Interviewer: Our target is Regulator of G-protein signaling 1-like, from octopus: MANPKSWGQSFEFLIRSEDGVKLFKQYLKSQFCDENLDFWLAVENFRDNVDDDELAKQAGIIVKTYVSKKATRAVNLKAPNRERTVKAVEANAHRNVFDDAQKEIYDFMQRDPYVRFLKSEQYANACA

The starting binder is an antibody Fv: VH: EVQLVQSGPELKKPGASVKVSCKASGYDFTDDFINWVRQAPGQGLEWMGWIYVLISKPTYADDFKGRFVFSLDTSVSTAYLQISSLKAEDTAVYYCERVIPGVNWGQGTLVTVSS VL: DIQVTQSPSSLSASVGDRVTITCITSTDIGNYLNWYQQKPGKVPKLLISGADELQPGVPSRFSGSGSGTDFTLTISSLQPEDVATYYCLQLYSVPETFGQGTKVEIK

Predicted starting complex, target first:
Amino acid sequence: MANPKSWGQSFEFLIRSEDGVKLFKQYLKSQFCDENLDFWLAVENFRDNVDDDELAKQAGIIVKTYVSKKATRAVNLKAPNRERTVKAVEANAHRNVFDDAQKEIYDFMQRDPYVRFLKSEQYANACA
Amino acid sequence: EVQLVQSGPELKKPGASVKVSCKASGYDFTDDFINWVRQAPGQGLEWMGWIYVLISKPTYADDFKGRFVFSLDTSVSTAYLQISSLKAEDTAVYYCERVIPGVNWGQGTLVTVSS
Amino acid sequence: DIQVTQSPSSLSASVGDRVTITCITSTDIGNYLNWYQQKPGKVPKLLISGADELQPGVPSRFSGSGSGTDFTLTISSLQPEDVATYYCLQLYSVPETFGQGTKVEIK
Repeated sequence: MANPKSWGQSFEFLIRSEDGVKLFKQYLKSQFCDENLDFWLAVENFRDNVDDDELAKQAGIIVKTYVSKKATRAVNLKAPNRERTVKAVEANAHRNVFDDAQKEIYDFMQRDPYVRFLKSEQYANACA
Repeated sequence: EVQLVQSGPELKKPGASVKVSCKASGYDFTDDFINWVRQAPGQGLEWMGWIYVLISKPTYADDFKGRFVFSLDTSVSTAYLQISSLKAEDTAVYYCERVIPGVNWGQGTLVTVSS
Repeated sequence: DIQVTQSPSSLSASVGDRVTITCITSTDIGNYLNWYQQKPGKVPKLLISGADELQPGVPSRFSGSGSGTDFTLTISSLQPEDVATYYCLQLYSVPETFGQGTKVEIK
């Protein structure tokens, strides 16, 4: 039986749970701010599952969608990290190129929407 | 400073009831869970279950469904464990534990059940 | 229910020794394993969350590793104040399950 209580004990437990991520995404969608989670998940997939010969293409998609100033679903990255990430992708889209950006977005979610999620009806219903 | 202060030791006879209190301070009691953990003398830790404070919803391990009842009085930020029809094997230290955002333990309450 | 088998049940070691305690779970629990320390006559204390995350104020000689079904708590250089019983807890699913504990003593 799933243990949604554990998702409240640490953000790591929430974001490493398939069911936890689904619920968190539903919450974020209801708040019109799920781009940070989608970016974080995209970087997980990029690091772990993208073949070496696809890295440049997939990194470009991630930058266009989430990271650049003109991204269609821009995430809450601060300007220095955004600029470093864009430049690093242009220079060499290696497997770890998004790790610093991903960490900043992880920390943002942990301190802001995660705290609000723990007070949400969605989380309370999952723990009922 | 976060504190969980439990009620004092209890000496009871078989068949009696006991109610252990766990008074919380230093955080928002309503946004959290209270775990209950048992430790019989000389034995290991045993998970009993928790109560979700926000909605007053208990969850019990199978061995603790029945005679064991978790409850709350949010007006005094206190969780309770009530044990009815006490048996000698209920002799143990009972701990309350706060879960979110950090982990804090009460000091434990020794319940002794003896003829 | 997920079974958690902790080993050894007890050990005795000298100050400065490397100590290793293991927990094995009956099913894959990812990283949903916590480690607790209970010194004699004291309440339990969380040392490590999520298999490997050292809690604030815990000495760096403590470390955790593993994922899935096999988990390890290591004390790199045993100190006299580390005399305690150590417990792992799986919190992946309900019911949550403690290991039976490992008593650590100084020779």

Where do they meet?

Designer: The structures here are computed, so every binding effect is a prediction rather than a measurement. Numbering runs sequentially along each chain, and binder residues carry VH or VL. VL lies against the target's N-terminal stretch, at M1, N3, S6 and F13. VH covers target G8, Q9 and the C-terminal end. Target K5 rests against VH F33 and W50 and forms a salt bridge with VL E96.

Interviewer: The first round is VL L91S. The leucine touches target S6 and F13, and its backbone hydrogen-bonds to N3. Does serine leave binding intact?

Designer: No, predicted binding is severely impaired, and no reliable bound arrangement emerges. Serine is probably too small and polar to replace leucine against target F13. The starting design remains the parent, the best so far, on which we build.

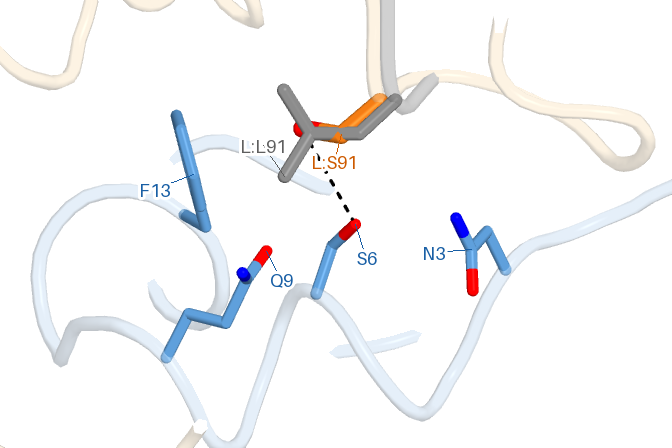
VL L91S, with the old side chain gray, the new one orange, and target N3, S6, Q9 and F13 blue. Throughout, dashed lines are the polar contacts of just the one model drawn; only those that persist from model to model count as bonds in the text.

Interviewer: VL Y32 also touches target S6 and F13, and hydrogen-bonds to the F13 backbone. Weaker or stronger with VL Y32F?

Designer: Stronger, by prediction, and it becomes the parent. The hydrogen bond goes, but the ring keeps its packing and adds target R16 and S17. Losing the hydroxyl may let it settle more comfortably.

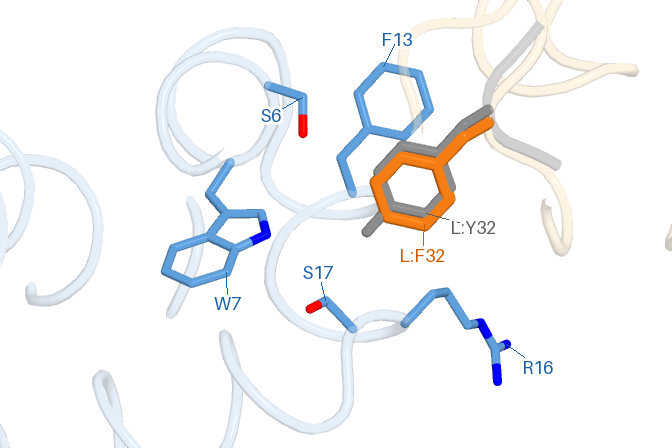
VL Y32F beside target S6, F13, R16 and S17.

Interviewer: VH Y52 rests on target A124 and C127. How would VH Y52I change engagement?

Designer: It greatly weakens modelled engagement, so tyrosine stays. Isoleucine touches target C127 and A128, while VH I55 loses its contact with A128 and VH K57 its hydrogen bond there. New contacts elsewhere, including a salt bridge from VH D31 to target K119, don't compensate. The broad ring probably seats this loop against the target's tail.

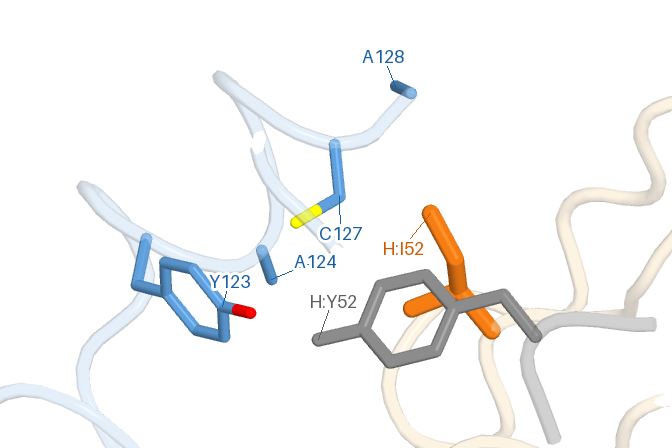
VH Y52I beside target Y123, A124, C127 and A128.

Interviewer: VH F33 and W50 both contact target K5, and the phenylalanine also meets C127. Does binding survive VH F33G+W50V?

Designer: No, it is predicted to fall sharply, with no dependable placement on the target. Removing both rings likely strips the support around the lysine's hydrocarbon stem, though neither mutation can be blamed alone. Both are dropped.

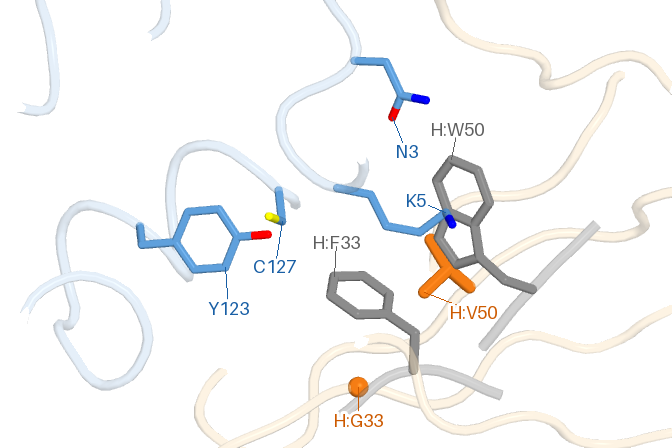
VH F33G+W50V beside target N3, K5, Y123 and C127.

Interviewer: VL Y92 and S93 only graze the target's first few residues. Weaker or stronger with VL Y92S+S93P?

Designer: Weaker in the model, so the parent stands. The new serine hydrogen-bonds to the target's N3 backbone and proline meets M1, but VL L91 loses target S6. The pair may reshape the loop unfavorably.

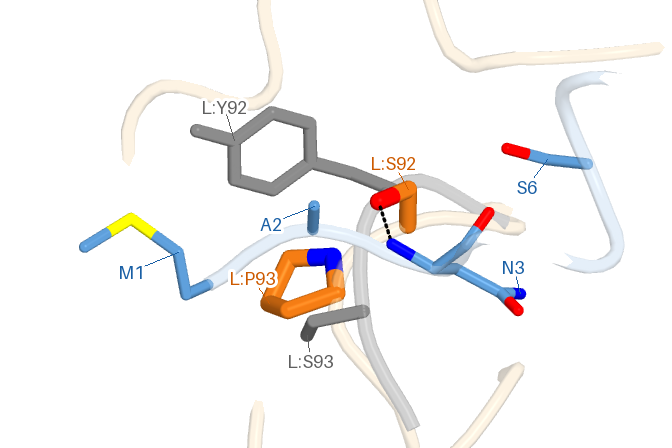
VL Y92S+S93P beside target M1, A2, N3 and S6.

Interviewer: VH V99 contacts target K5 and Q9, while VL L91 sits by N3, S6 and F13. How would VH V99Y + VL L91Y change engagement?

Designer: Predicted engagement is much weaker, and neither is kept. There is no trustworthy complex to inspect, but two tyrosines may crowd spaces that suit smaller side chains.

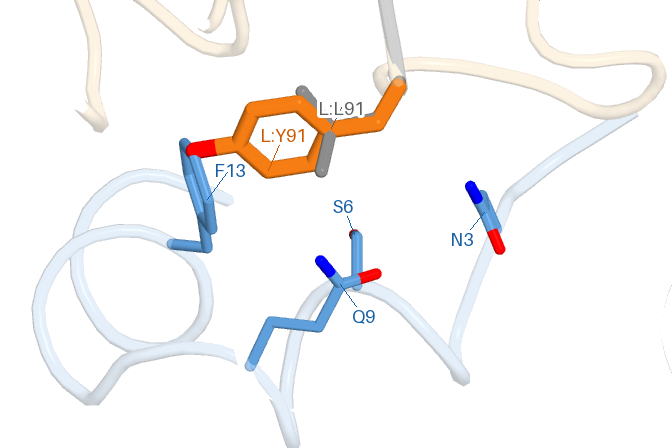
VL L91Y, overlaid on the earlier design's pose, with target N3, S6, Q9 and F13.

Interviewer: VL N34 lightly brushes target Q9 and F13, as VL Y92 does M1 through N3. Does VL N34R+Y92D leave binding intact?

Designer: No, computed binding suffers badly, and the pair is discarded. The binder's placement is uncertain, so contacts can't explain it. One possibility is the cost of partly burying new charges.

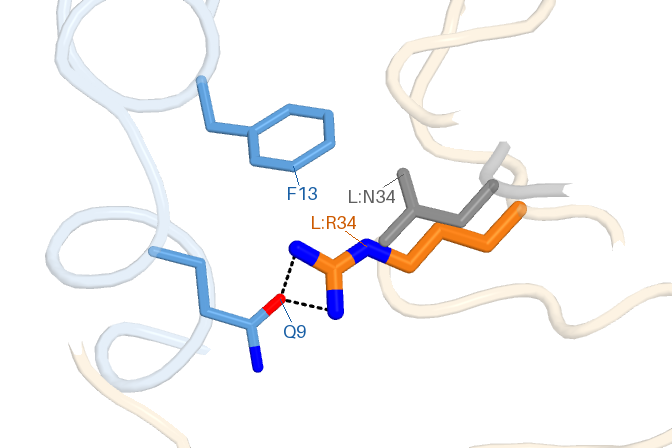
VL N34R beside target Q9 and F13.

Interviewer: VL N31 skims target E12, F13 and R16. Is the binder weaker or stronger with VL N31Y?

Designer: Neither: the prediction is about the same, and the parent stays. Tyrosine leans on target R16, but that contact may be too exposed to add much.

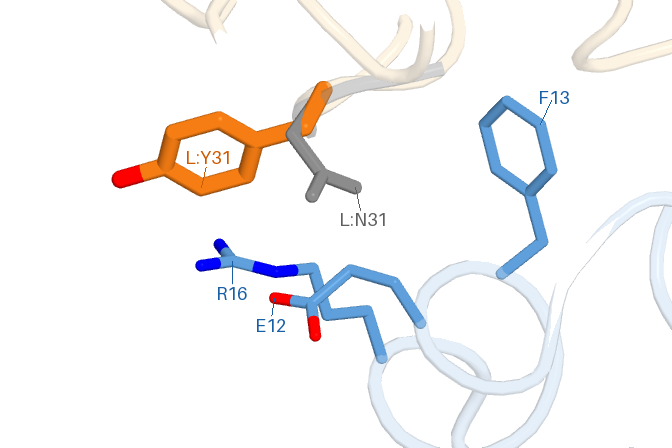
VL N31Y beside target E12, F13 and R16.

Interviewer: VL V94 touches target N3 and shares a backbone-to-backbone hydrogen bond with M1. What would VL V94N do to engagement?

Designer: It is expected to weaken it greatly, so valine stays. Asparagine hardly reaches target N3, the M1 bond disappears, and VL E96 loses its hydrogen bond to N3, although VH D31 gains a salt bridge with target K119. Valine's branched side chain may hold the backbone in shape for pairing.

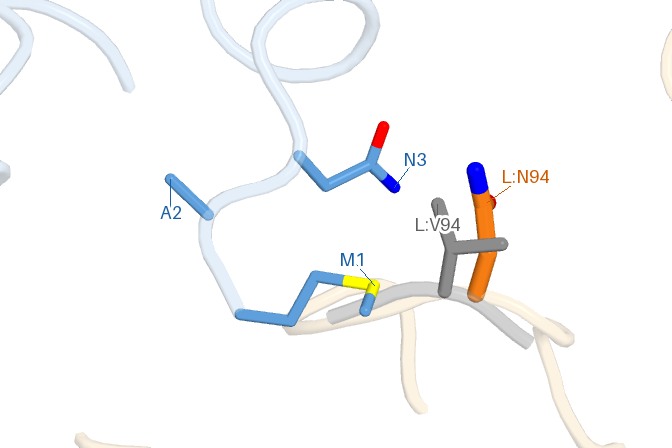
VL V94N beside target M1, A2 and N3.

Interviewer: Take VH F33W + VL L91E, replacing the ring against target K5 and C127 and the leucine against S6 and F13. Does binding hold?

Designer: No, it is predicted to be far weaker, without a credible docking arrangement, and both are rejected. Glutamate may be poorly suited beside target F13, and tryptophan may be too bulky, but their effects can't be separated.

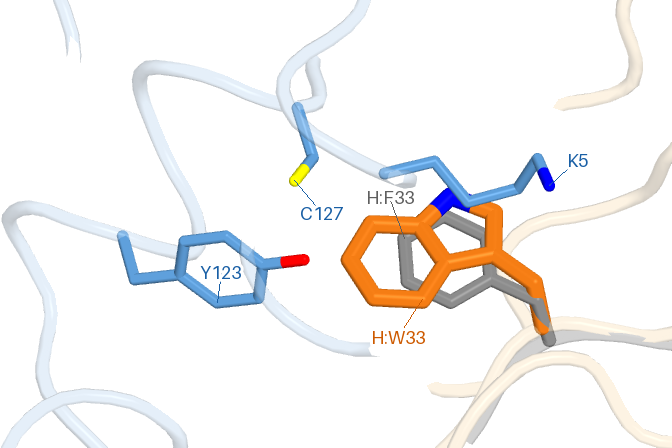
VH F33W, overlaid on the earlier design's pose, with target K5, Y123 and C127.

Interviewer: VH L54 has only a glancing contact with target A124. Weaker or stronger with VH L54R?

Designer: Stronger in the prediction, making this the new parent. Arginine hydrogen-bonds to the backbones of target K119 and S120 and lies against K119 and A124. Its length and hydrogen-bond donors likely let it engage carbonyls that leucine cannot.

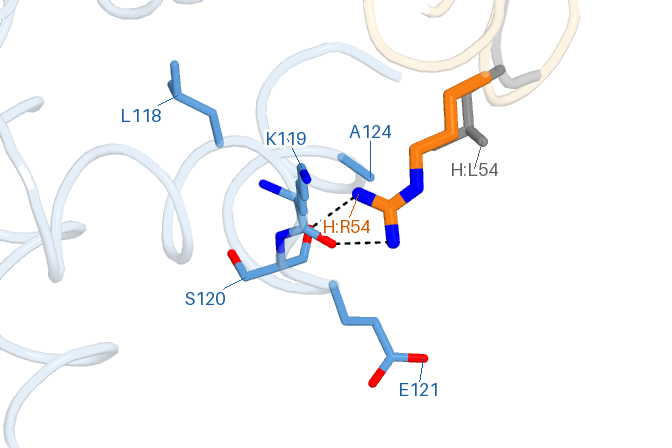
VH L54R beside target K119, S120, E121 and A124.

Interviewer: VH I100 sits on target G8, and VL V94 engages M1 and N3. How would VH I100H + VL V94A change engagement?

Designer: It weakens computed engagement, so the parent holds. Histidine keeps target G8 and adds L118, but alanine loses the M1 bond and scarcely meets N3. VH V99 also leaves target K5, and VL F32 leaves R16. The N-terminal loss echoes VL V94N, though histidine may contribute too.

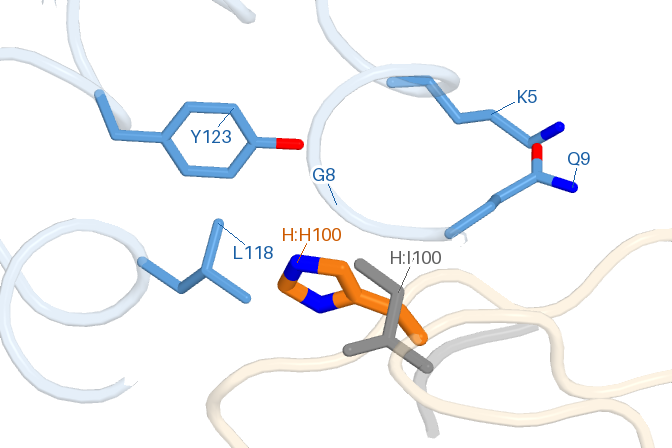
VH I100H beside target K5, G8, Q9, L118 and Y123.

Interviewer: VL F32 now contacts target S6, F13 and R16. Does VL F32A leave binding intact?

Designer: No, it impairs predicted binding, and phenylalanine stays. Alanine retains only target F13, suggesting that a ring's breadth is needed to span this patch.

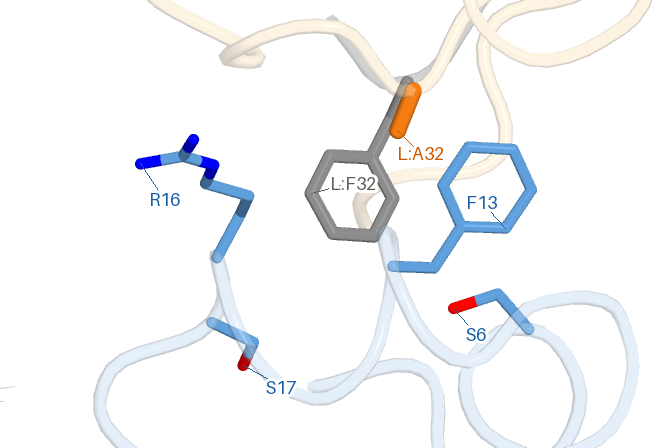
VL F32A beside target S6, F13, R16 and S17.

Interviewer: VH D31 just brushes target K119, and VH P101 makes no consistent contact. Weaker or stronger with VH D31N+P101L?

Designer: Stronger, the model predicts, and both enter the parent. Asparagine hydrogen-bonds to the target's L118 backbone and touches K119, while leucine nestles against Y114, V115 and L118. VH R54 stops packing against target K119, and VL F32 against R16. Covering a hydrophobic patch and adding a hydrogen bond could each help, so the credit belongs to the pair.

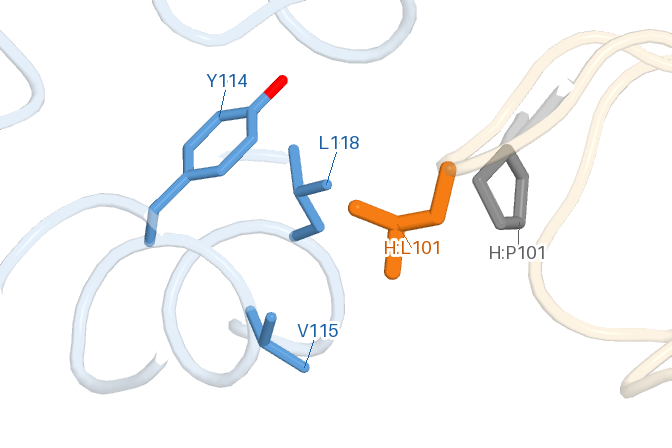
VH P101L beside target Y114, V115 and L118.

Interviewer: VH F33 now lies against target K5, Y123 and C127. How would VH F33Q affect engagement?

Designer: It weakens predicted engagement and is not kept. Glutamine still touches target K5 and hydrogen-bonds to its backbone and to Y123, and VH N35 gains a bond to K5. But the target C127 contact goes, as do VH V99's with K5, VL L91's with S6 and VL V94's bond to M1. Extra hydrogen bonds apparently cannot replace the ring's fit.

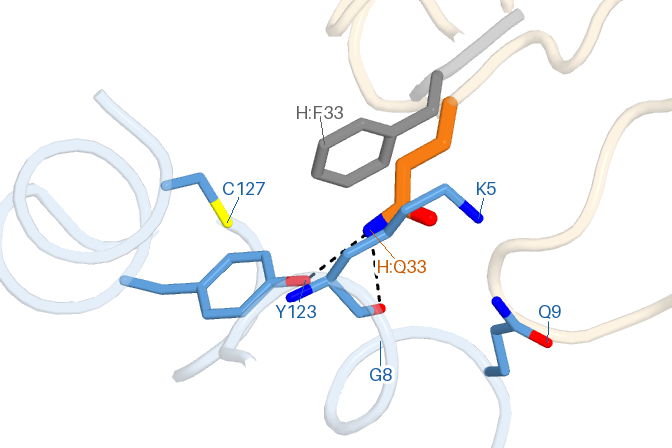
VH F33Q beside target K5, G8, Q9, Y123 and C127.

Interviewer: Which design comes out best overall?

Designer: The one carrying VL Y32F and VH D31N+L54R+P101L. It is predicted to bind far better than the start, with a confidently modelled interface. Its sequence is: VH: EVQLVQSGPELKKPGASVKVSCKASGYDFTNDFINWVRQAPGQGLEWMGWIYVRISKPTYADDFKGRFVFSLDTSVSTAYLQISSLKAEDTAVYYCERVILGVNWGQGTLVTVSS VL: DIQVTQSPSSLSASVGDRVTITCITSTDIGNFLNWYQQKPGKVPKLLISGADELQPGVPSRFSGSGSGTDFTLTISSLQPEDVATYYCLQLYSVPETFGQGTKVEIK

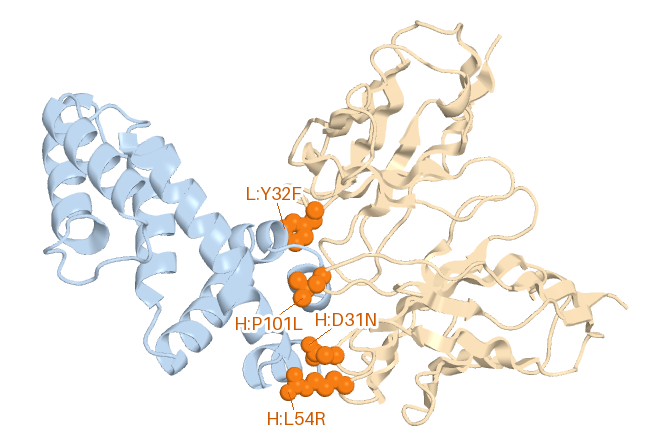
The whole final complex, with the target pale blue, the binder pale orange, and side chains that differ from the start as orange spheres.

Interviewer: So what does this target want from a binder?

Designer: The predictions favor nonpolar packing supported by hydrogen bonds to the target's backbone. Around target K5, they favor aromatic VH F33 and W50, compact VH V99 and acidic VL E96, though only the phenylalanine is tested alone. Target S6 and F13 suit phenylalanine at VL 32 and leucine at VL 91, while valine at VL 94 preserves the pairing with target M1.

Toward the target's C-terminus, they favor tyrosine at VH 52 and arginine at VH 54, which in the final model also forms a salt bridge with target E121. Asparagine at VH 31 and leucine at VH 101 together extend the interface around target L118.

They argue against shrinking the central rings or trading fitted hydrophobic side chains for polar ones. Adding bulk or charge at VL 91 and its neighbors also looks risky, though that evidence comes from paired mutations. The favored places to add contacts are lightly engaged loop positions, provided the packing around target K5 and the hold on both ends of the target survive.